The target is the ChsH2 C-terminal OB-fold domain-containing protein from a Gammaproteobacteria bacterium.

Target sequence: MYDKPLPVIDSDSRPYWDACKEGKLLIQYSKIADKYFFYPRPFVPGTGERDVEWVEASGEGTIYSYTVAERAGPAFQGDTPFIVAVIELKEGPRMLSNIRTDKPYDVKIGDKVKVYFDRVSDEVTLPKFDLV

Starting nanobody, numbered sequentially along the chain: EVQLAESGGGLVEPGGSLRLSCAASGRISEIFYMGWGRQAPGKQRELVATIYDTGYIYYVDSVKGRFTISRDNAKNTVYLQMNSLKPEDTAVYYCNAAVLLESGKLQISWGQGTQVTVSS

The two are predicted to dock like this:
């Protein structure tokens, strides 16, 4: 049984979490800004957030920054030692996640990574990263 | 480096309320989450509540329905409203955060803590 905290799925985040269950990482794209954005910010009515659309990310990225940790926020907690990392996706956006590795001290900035999906309950599948 | 400044602790009777706040300061590029842990005398530190940049909120089961976490993004400040306090909530409460510094370093930090005592 997964004993770590799980995300609360709401209407703004439902497409993202549903896609994770299907093995897809969604991000948002704004035609006006011609930019990709990671996972929606809290919605504010009347802000123009309707100019973004969900698109599938490649799931490829690089380690922008990381730490080898004994403690982290609940959604990123692992068995010690574990890695919490900022991943820079190929499309540009950055996200916080975990790196799966047997050798956490061999990880370095710039390492290539690929998303994998960790089903942790009937309702939630978490996107995490393997070294390529 | 990031500094976390907690406030709002104190002595309160059972059933009472307290509001904790924690401000993050420093050369911060991005905050991924902020939250609270606590450590009661003779016990291990446990995570209490966390609010993430994605809008996700975590609560430990023992505080659900009694505690509410919130964040003021303009001030890089997180709050914990603690209602219906019980003697078992007595602990030092520590702010925590995961931040990306302007230097590019990812830092997971804890504050120095603020005492909460629930006693008749």
């Amino acid at each position: 049984m997964y004993d770590k905290p799980l995300p609360v799925i709401d209407s703004d985040s439902r497409p993202y979490w549903d896609a994770c269950k299907e093995g897809k990482l969604l991000i948002q794209y704004s035609k006006i800004a011609d930019k990709y954005f990671f996972y929606p910010r809290p919605f504010v009515p009347g802000t123009g957030e309707r100019d973004v659309e969900w698109v599938e990310a490649s799931g490829e990225g690089t380690i922008y920054s990381y730490t080898v940790a004994e403690r982290a926020g609940p959604a990123f907690q692992g068995d010690t030692p574990f890695i919490v990392a900022v991943i820079e996706l190929k499309e540009g956006p950055r996200m916080l996640s975990n790196i799966r590795t047997d050798k956490p001290y061999d990880v370095k900035i710039g390492d290539k990574v690929k998303v994998y999906f960790d089903r942790v309950s009937d309702e939630v599948t978490l996107p995490k990263f393997d070294l390529v | 480096e990031v500094q976390l400044a907690e406030s709002g602790g104190g002595l309160v009777e059972p059933g009472g309320s307290l509001r904790l706040s924690c401000a993050a300061s420093g050369r911060i590029s991005e905050i991924f989450y902020m939250g609270w842990g606590r450590q009661a005398p003779g016990k291990q530190r446990e995570l209490v509540a966390t609010i993430y940049d994605t809008g996700y909120i975590y609560y430990v089961d023992s505080v659900k329905g009694r505690f509410t976490i919130s964040r003021d993004n303009a001030k890089n400040t997180v709050y914990l409203q603690m209602n219906s306090l019980k003697p078992e909530d007595t602990a030092v409460y520590y702010c925590n955060a995961a931040v990306l510094l302007e230097s590019g370093k990812l830092q997971i930090s804890w504050g120095q803590g603020t005492q909460v005592t629930v006693s008749s």

All structures and binding effects here are model predictions, so experiments could show something different.

The first candidate, L100E, gives a large predicted loss. Leu100 in the nanobody's CDR3 rests against target Tyr64, whereas the glutamate variant cannot be placed reliably on the target. A charged carboxylate is probably a poor substitute for a hydrocarbon side chain beside that ring.

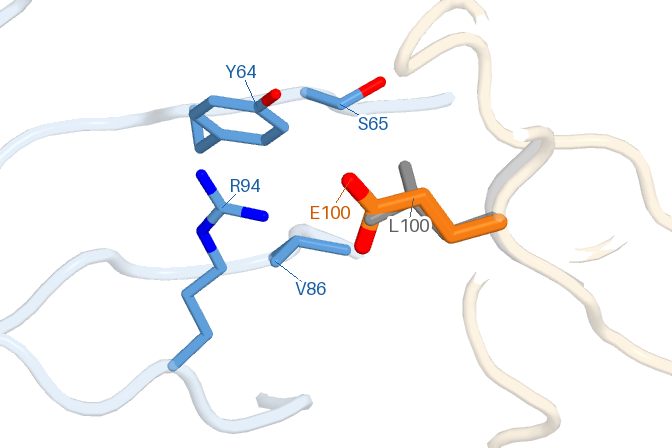
L100E overlaid on the earlier pose near Tyr64 and Val86, with the old side chain gray, the new one orange and target residues blue. These views use one predicted model apiece and draw its polar contacts as dashes; only those that persist from model to model count as bonds in the text.

With F32V in CDR1, computed binding goes down sharply. Phe32 covers Val86 and Leu96, a hydrophobic patch on the target's strands, and the variant has no dependable pose. Valine is also hydrophobic, so the likely problem is its shorter reach.

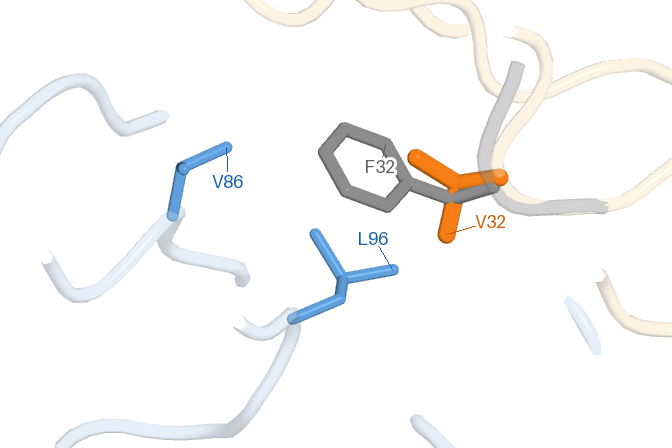
F32V overlaid on the earlier pose, beside target Val86 and Leu96.

Y56K in CDR2 is predicted to diminish binding. Tyr56 touches target Pro7, while lysine forms salt bridges with target Asp10 and Asp12 and meets Tyr39. However, the pose shifts: binder Tyr33 loses its hydrogen bond to the target's Gly73 backbone and its contact with Phe76, and binder Leu47 leaves target Pro74. Exposed salt bridges compete with water, and these apparently don't repay the rearrangement.

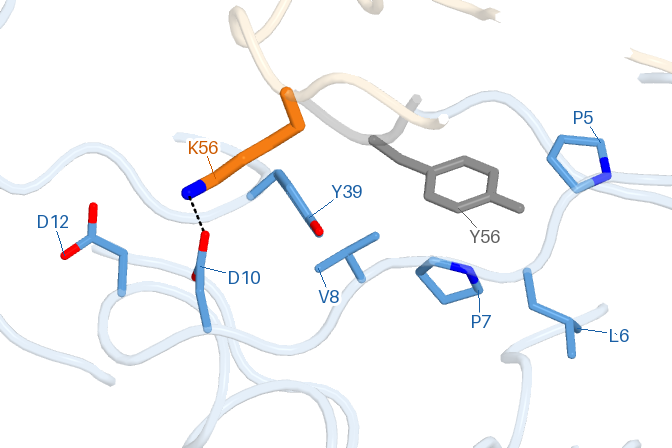
Y56K with target Pro7, Asp10, Asp12 and Tyr39.

Y56N/L106Q is far inferior by the score. Besides removing the tyrosine against target Pro7, it replaces a CDR3 leucine that nestles among target Tyr66, Thr67, Val84, Ala85, Val86 and Leu96 and makes a backbone hydrogen bond to Ser65. No convincing complex emerges. An amide seems ill suited to that largely nonpolar pocket, though the two mutations cannot be judged separately.

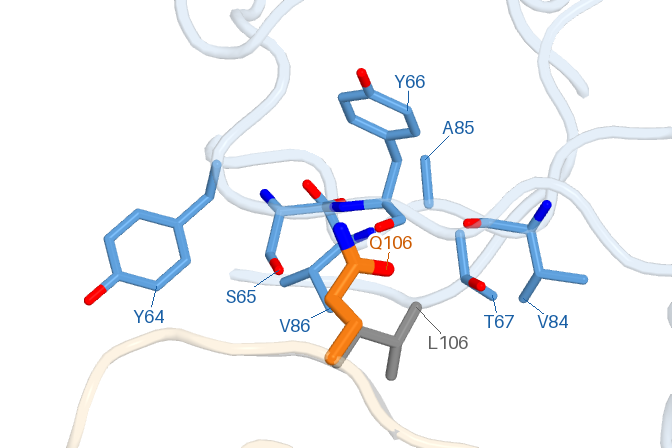
L106Q overlaid on the earlier pose, among target Tyr66, Thr67, Val84 and Val86.

The modelled interaction gets much weaker with Y58E/I108D. In the working design, CDR2's Tyr58 lies against target Pro5 and Pro74, and CDR3's Ile108 against Thr67 and Val84. The variant's placement is uncertain. Either new carboxylate could be costly to bury on these uncharged surfaces.

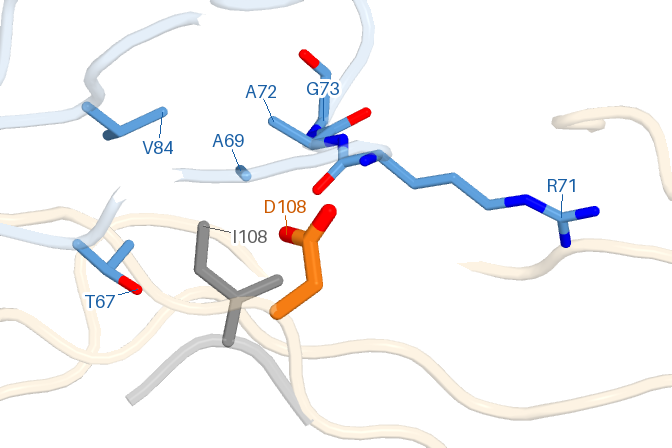
I108D overlaid on the earlier pose, near target Thr67, Arg71 and Val84.

Y58M produces a predicted gain. Where tyrosine touched target Pro5 and Pro74, methionine runs along Pro5, Leu6 and Pro7 in the N-terminal loop. The pose shifts, and binder Tyr59 gains a backbone-to-backbone hydrogen bond with target Leu6. In the framework, Gln44 reaches target Pro74 and Leu47 moves from Pro74 to Phe76, while CDR1's Tyr33 gives up target Gly73 and Phe76. A flexible, unbranched side chain may let the two backbones approach each other. This candidate becomes the working design.

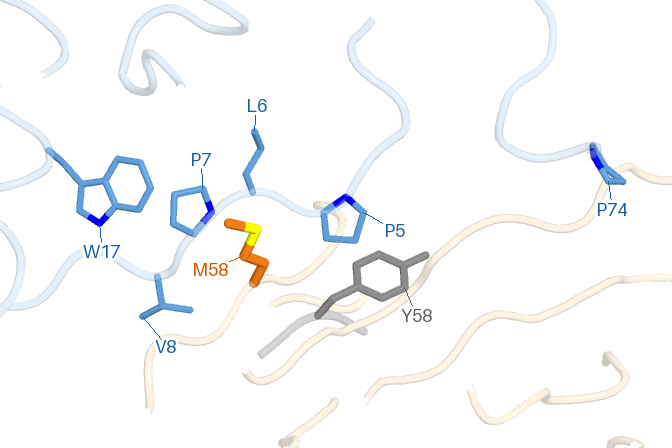
Y58M with target Pro5, Leu6, Pro7 and Pro74.

On that background, L106V is inferior by the score. Valine keeps the backbone hydrogen bond to target Ser65 and still touches Tyr66, Thr67 and Val86, but misses Val84, Ala85 and Leu96. Binder Gln44, Leu47 and Thr54 also lose contacts. Being one carbon shorter, it probably underfills the pocket.

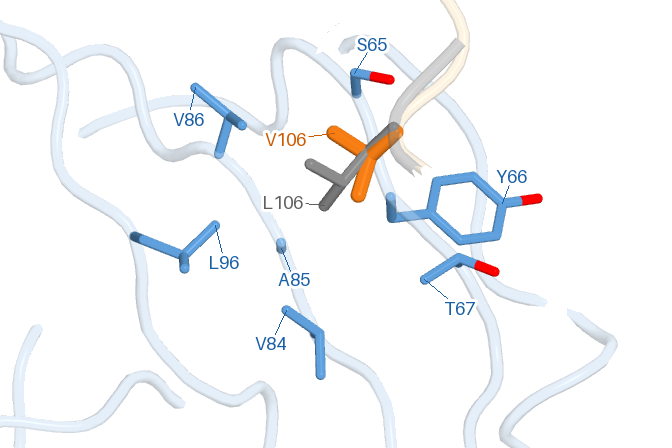
L106V with target Ser65, Val84, Ala85, Val86 and Leu96.

For L106F, computed binding falls steeply. Phenylalanine keeps the bond to target Ser65 and all of leucine's neighbours except Ala85. Further away, binder Tyr56 gains target Pro7, but Gln44 leaves target Pro74, Leu47 leaves Pro5, and the backbone bond between binder Tyr59 and target Leu6 disappears. The local contacts hardly explain so large a drop, although the bulky ring may alter how the whole nanobody sits.

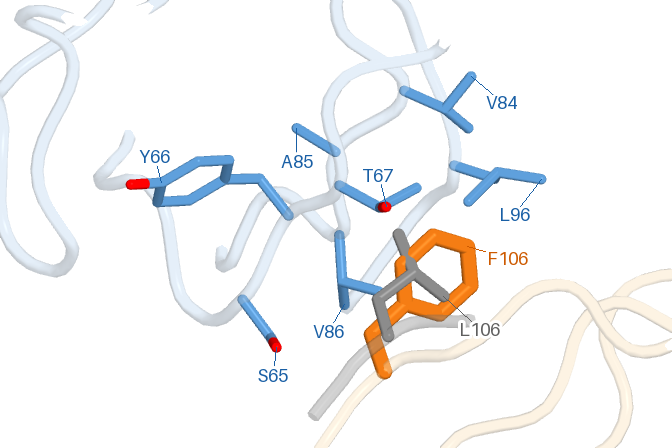
L106F with target Ser65, Tyr66, Val84, Ala85 and Leu96.

Y52F/M58I in CDR2 is predicted to diminish binding greatly. Tyr52 only grazes target Leu96, and phenylalanine makes no lasting contact. Isoleucine touches target Pro5, Leu6 and Pro7 just as methionine does, yet the pose shifts. Binder Tyr59 loses its backbone bond, Gln44 loses its contact, and Leu47 returns from target Phe76 to Pro74. Branching next to the backbone at 58 could be responsible, but so could the missing hydroxyl at 52.

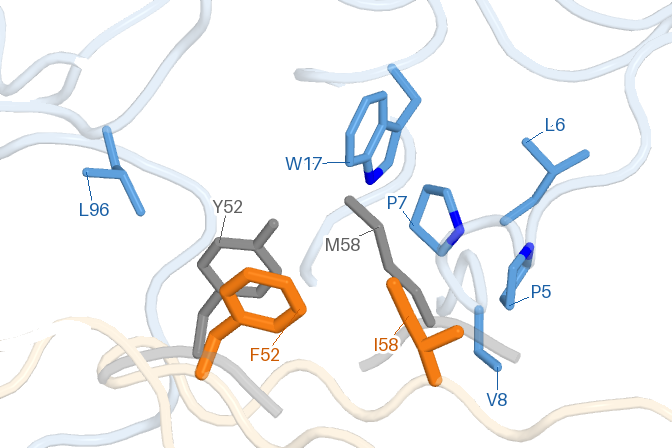
M58I/Y52F with target Pro5, Leu6, Pro7 and Leu96.

L106D brings a large predicted loss. Leucine's snug fit against target Val84, Val86 and Leu96 gives way to a complex with no trustworthy pose. Aspartate branches much as leucine does, so the likely penalty is stripping water from a charge in a hydrophobic site.

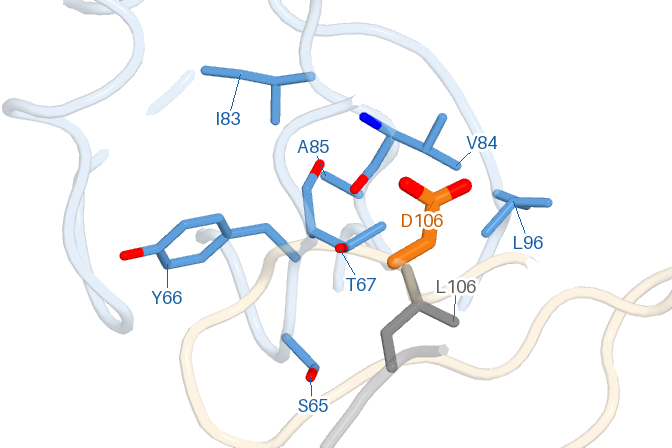
L106D overlaid on the earlier pose, near target Thr67, Val84 and Leu96.

With L100G/L106N, the modelled interaction is far weaker. Glycine removes the side chain that meets target Tyr64 and may loosen CDR3, while asparagine brings a polar group to the site beside target Val86 and Leu96. The binding mode is unresolved, as is each mutation's share of the loss.

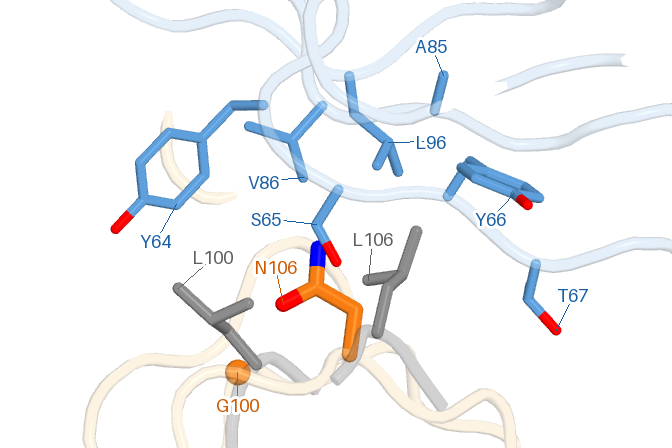
L106N/L100G overlaid on the earlier pose, near target Tyr64, Val86 and Leu96.

L106M sends computed binding down a long way. Methionine still touches target Ser65, Tyr66, Thr67 and Val84, but loses Ala85, Val86, Leu96 and the backbone hydrogen bond. Binder Leu100 also comes off target Tyr64, although Tyr52 gains contact with target Leu96. The pocket appears to select for shape as well as hydrophobicity.

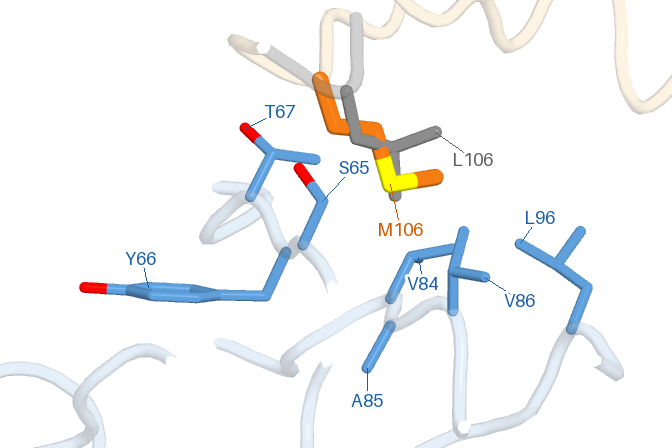
L106M with target Ser65, Tyr66, Val84, Val86 and Leu96.

Y33W/L106D scores far below the working design. Binder Tyr33 and Leu106 both touch target Leu96, and the double mutant cannot be positioned with confidence. L106D alone already causes a large predicted loss, so this says little about tryptophan at 33.

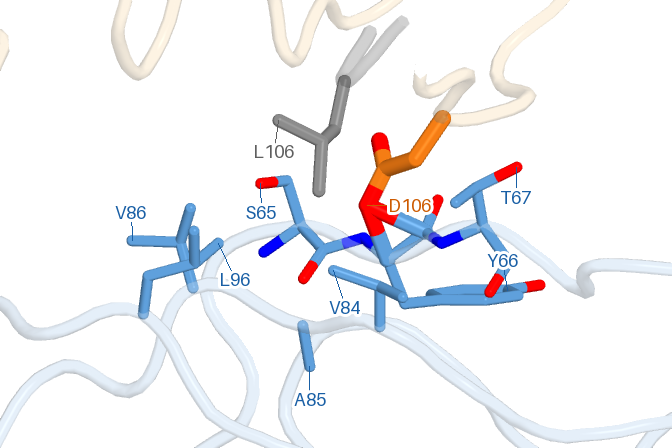
L106D with target Ser65, Val84, Val86 and Leu96.

Y56V/I57F in CDR2 is predicted to boost binding. In the working design Tyr56 lies against target Trp17 and Tyr39, whereas the smaller valine sits on Pro7. Phe57 keeps Ile57's backbone-to-backbone hydrogen bond with target Val8 but loses its packing against that residue. Valine may suit the N-terminal loop, and both new residues favor an extended backbone, but the contacts don't clearly explain the gain or which mutation supplies it. Both are carried forward in the working design.

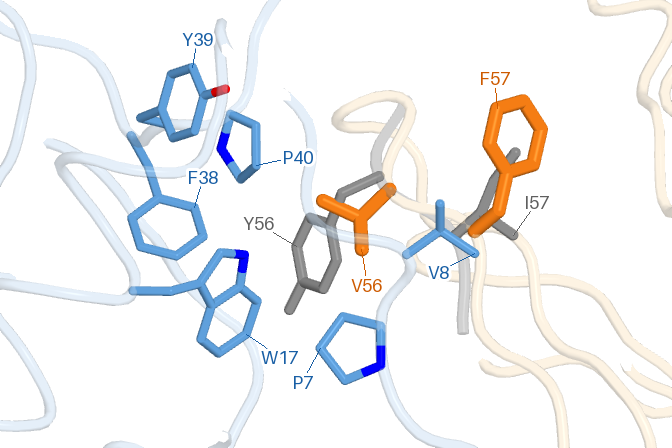
Y56V/I57F with target Pro7, Val8, Trp17 and Tyr39.

L106S makes the modelled interaction much weaker. Leucine still spans the pocket from target Tyr66 to Leu96 in the working design, while the serine variant has no reliable placement. Small and polar, serine presumably leaves that surface uncovered.

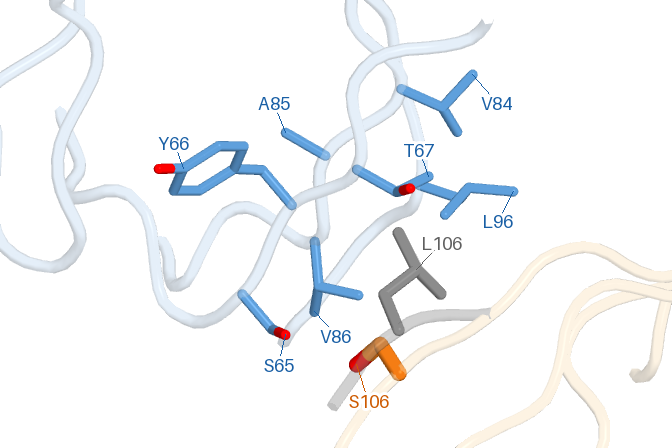
L106S overlaid on the earlier pose, among target Tyr66, Val84, Val86 and Leu96.

The best design overall carries Y56V/I57F/Y58M. It is far superior to the start by the score, and its interface is predicted with confidence.

Final sequence: EVQLAESGGGLVEPGGSLRLSCAASGRISEIFYMGWGRQAPGKQRELVATIYDTGVFMYVDSVKGRFTISRDNAKNTVYLQMNSLKPEDTAVYYCNAAVLLESGKLQISWGQGTQVTVSS

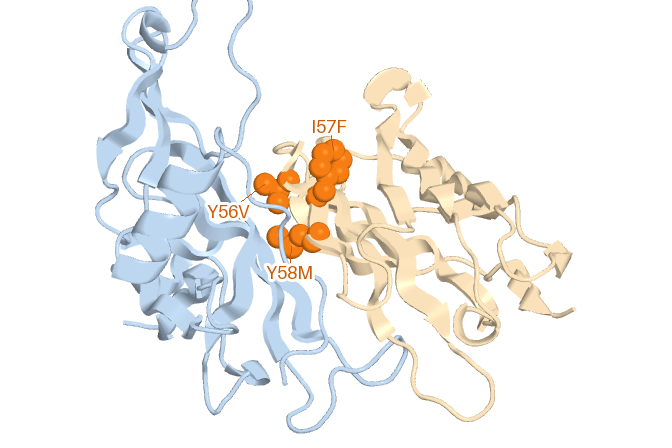
The final complex, with the target pale blue, the nanobody pale orange and the side chains that differ from the start as orange spheres.

The predictions favor a binder that holds two regions of this target. On the strands, they favor leucine at binder position 106, filling the pocket around target Val84, Ala85, Val86 and Leu96 while its backbone, like Gly104's, bonds to target Ser65. Around it, they favor keeping a large aromatic at 32 over target Val86 and Leu96, and leucine at 100 against Tyr64. Ile108, on target Thr67 and Val84, also looks worth keeping, though it is never changed alone.

Along the target's N-terminal loop, they favor flexible, nonpolar methionine at binder position 58, with Val56 and Phe57 as a pair. Here the backbones of binder residues 57 and 59 bond to target Val8 and Leu6.

The changes to avoid, by these predictions, are charged or polar groups at the hydrophobic contacts, a small side chain at 32, salt bridges from 56 that come at the expense of the pose, and even conservative replacements for Leu106.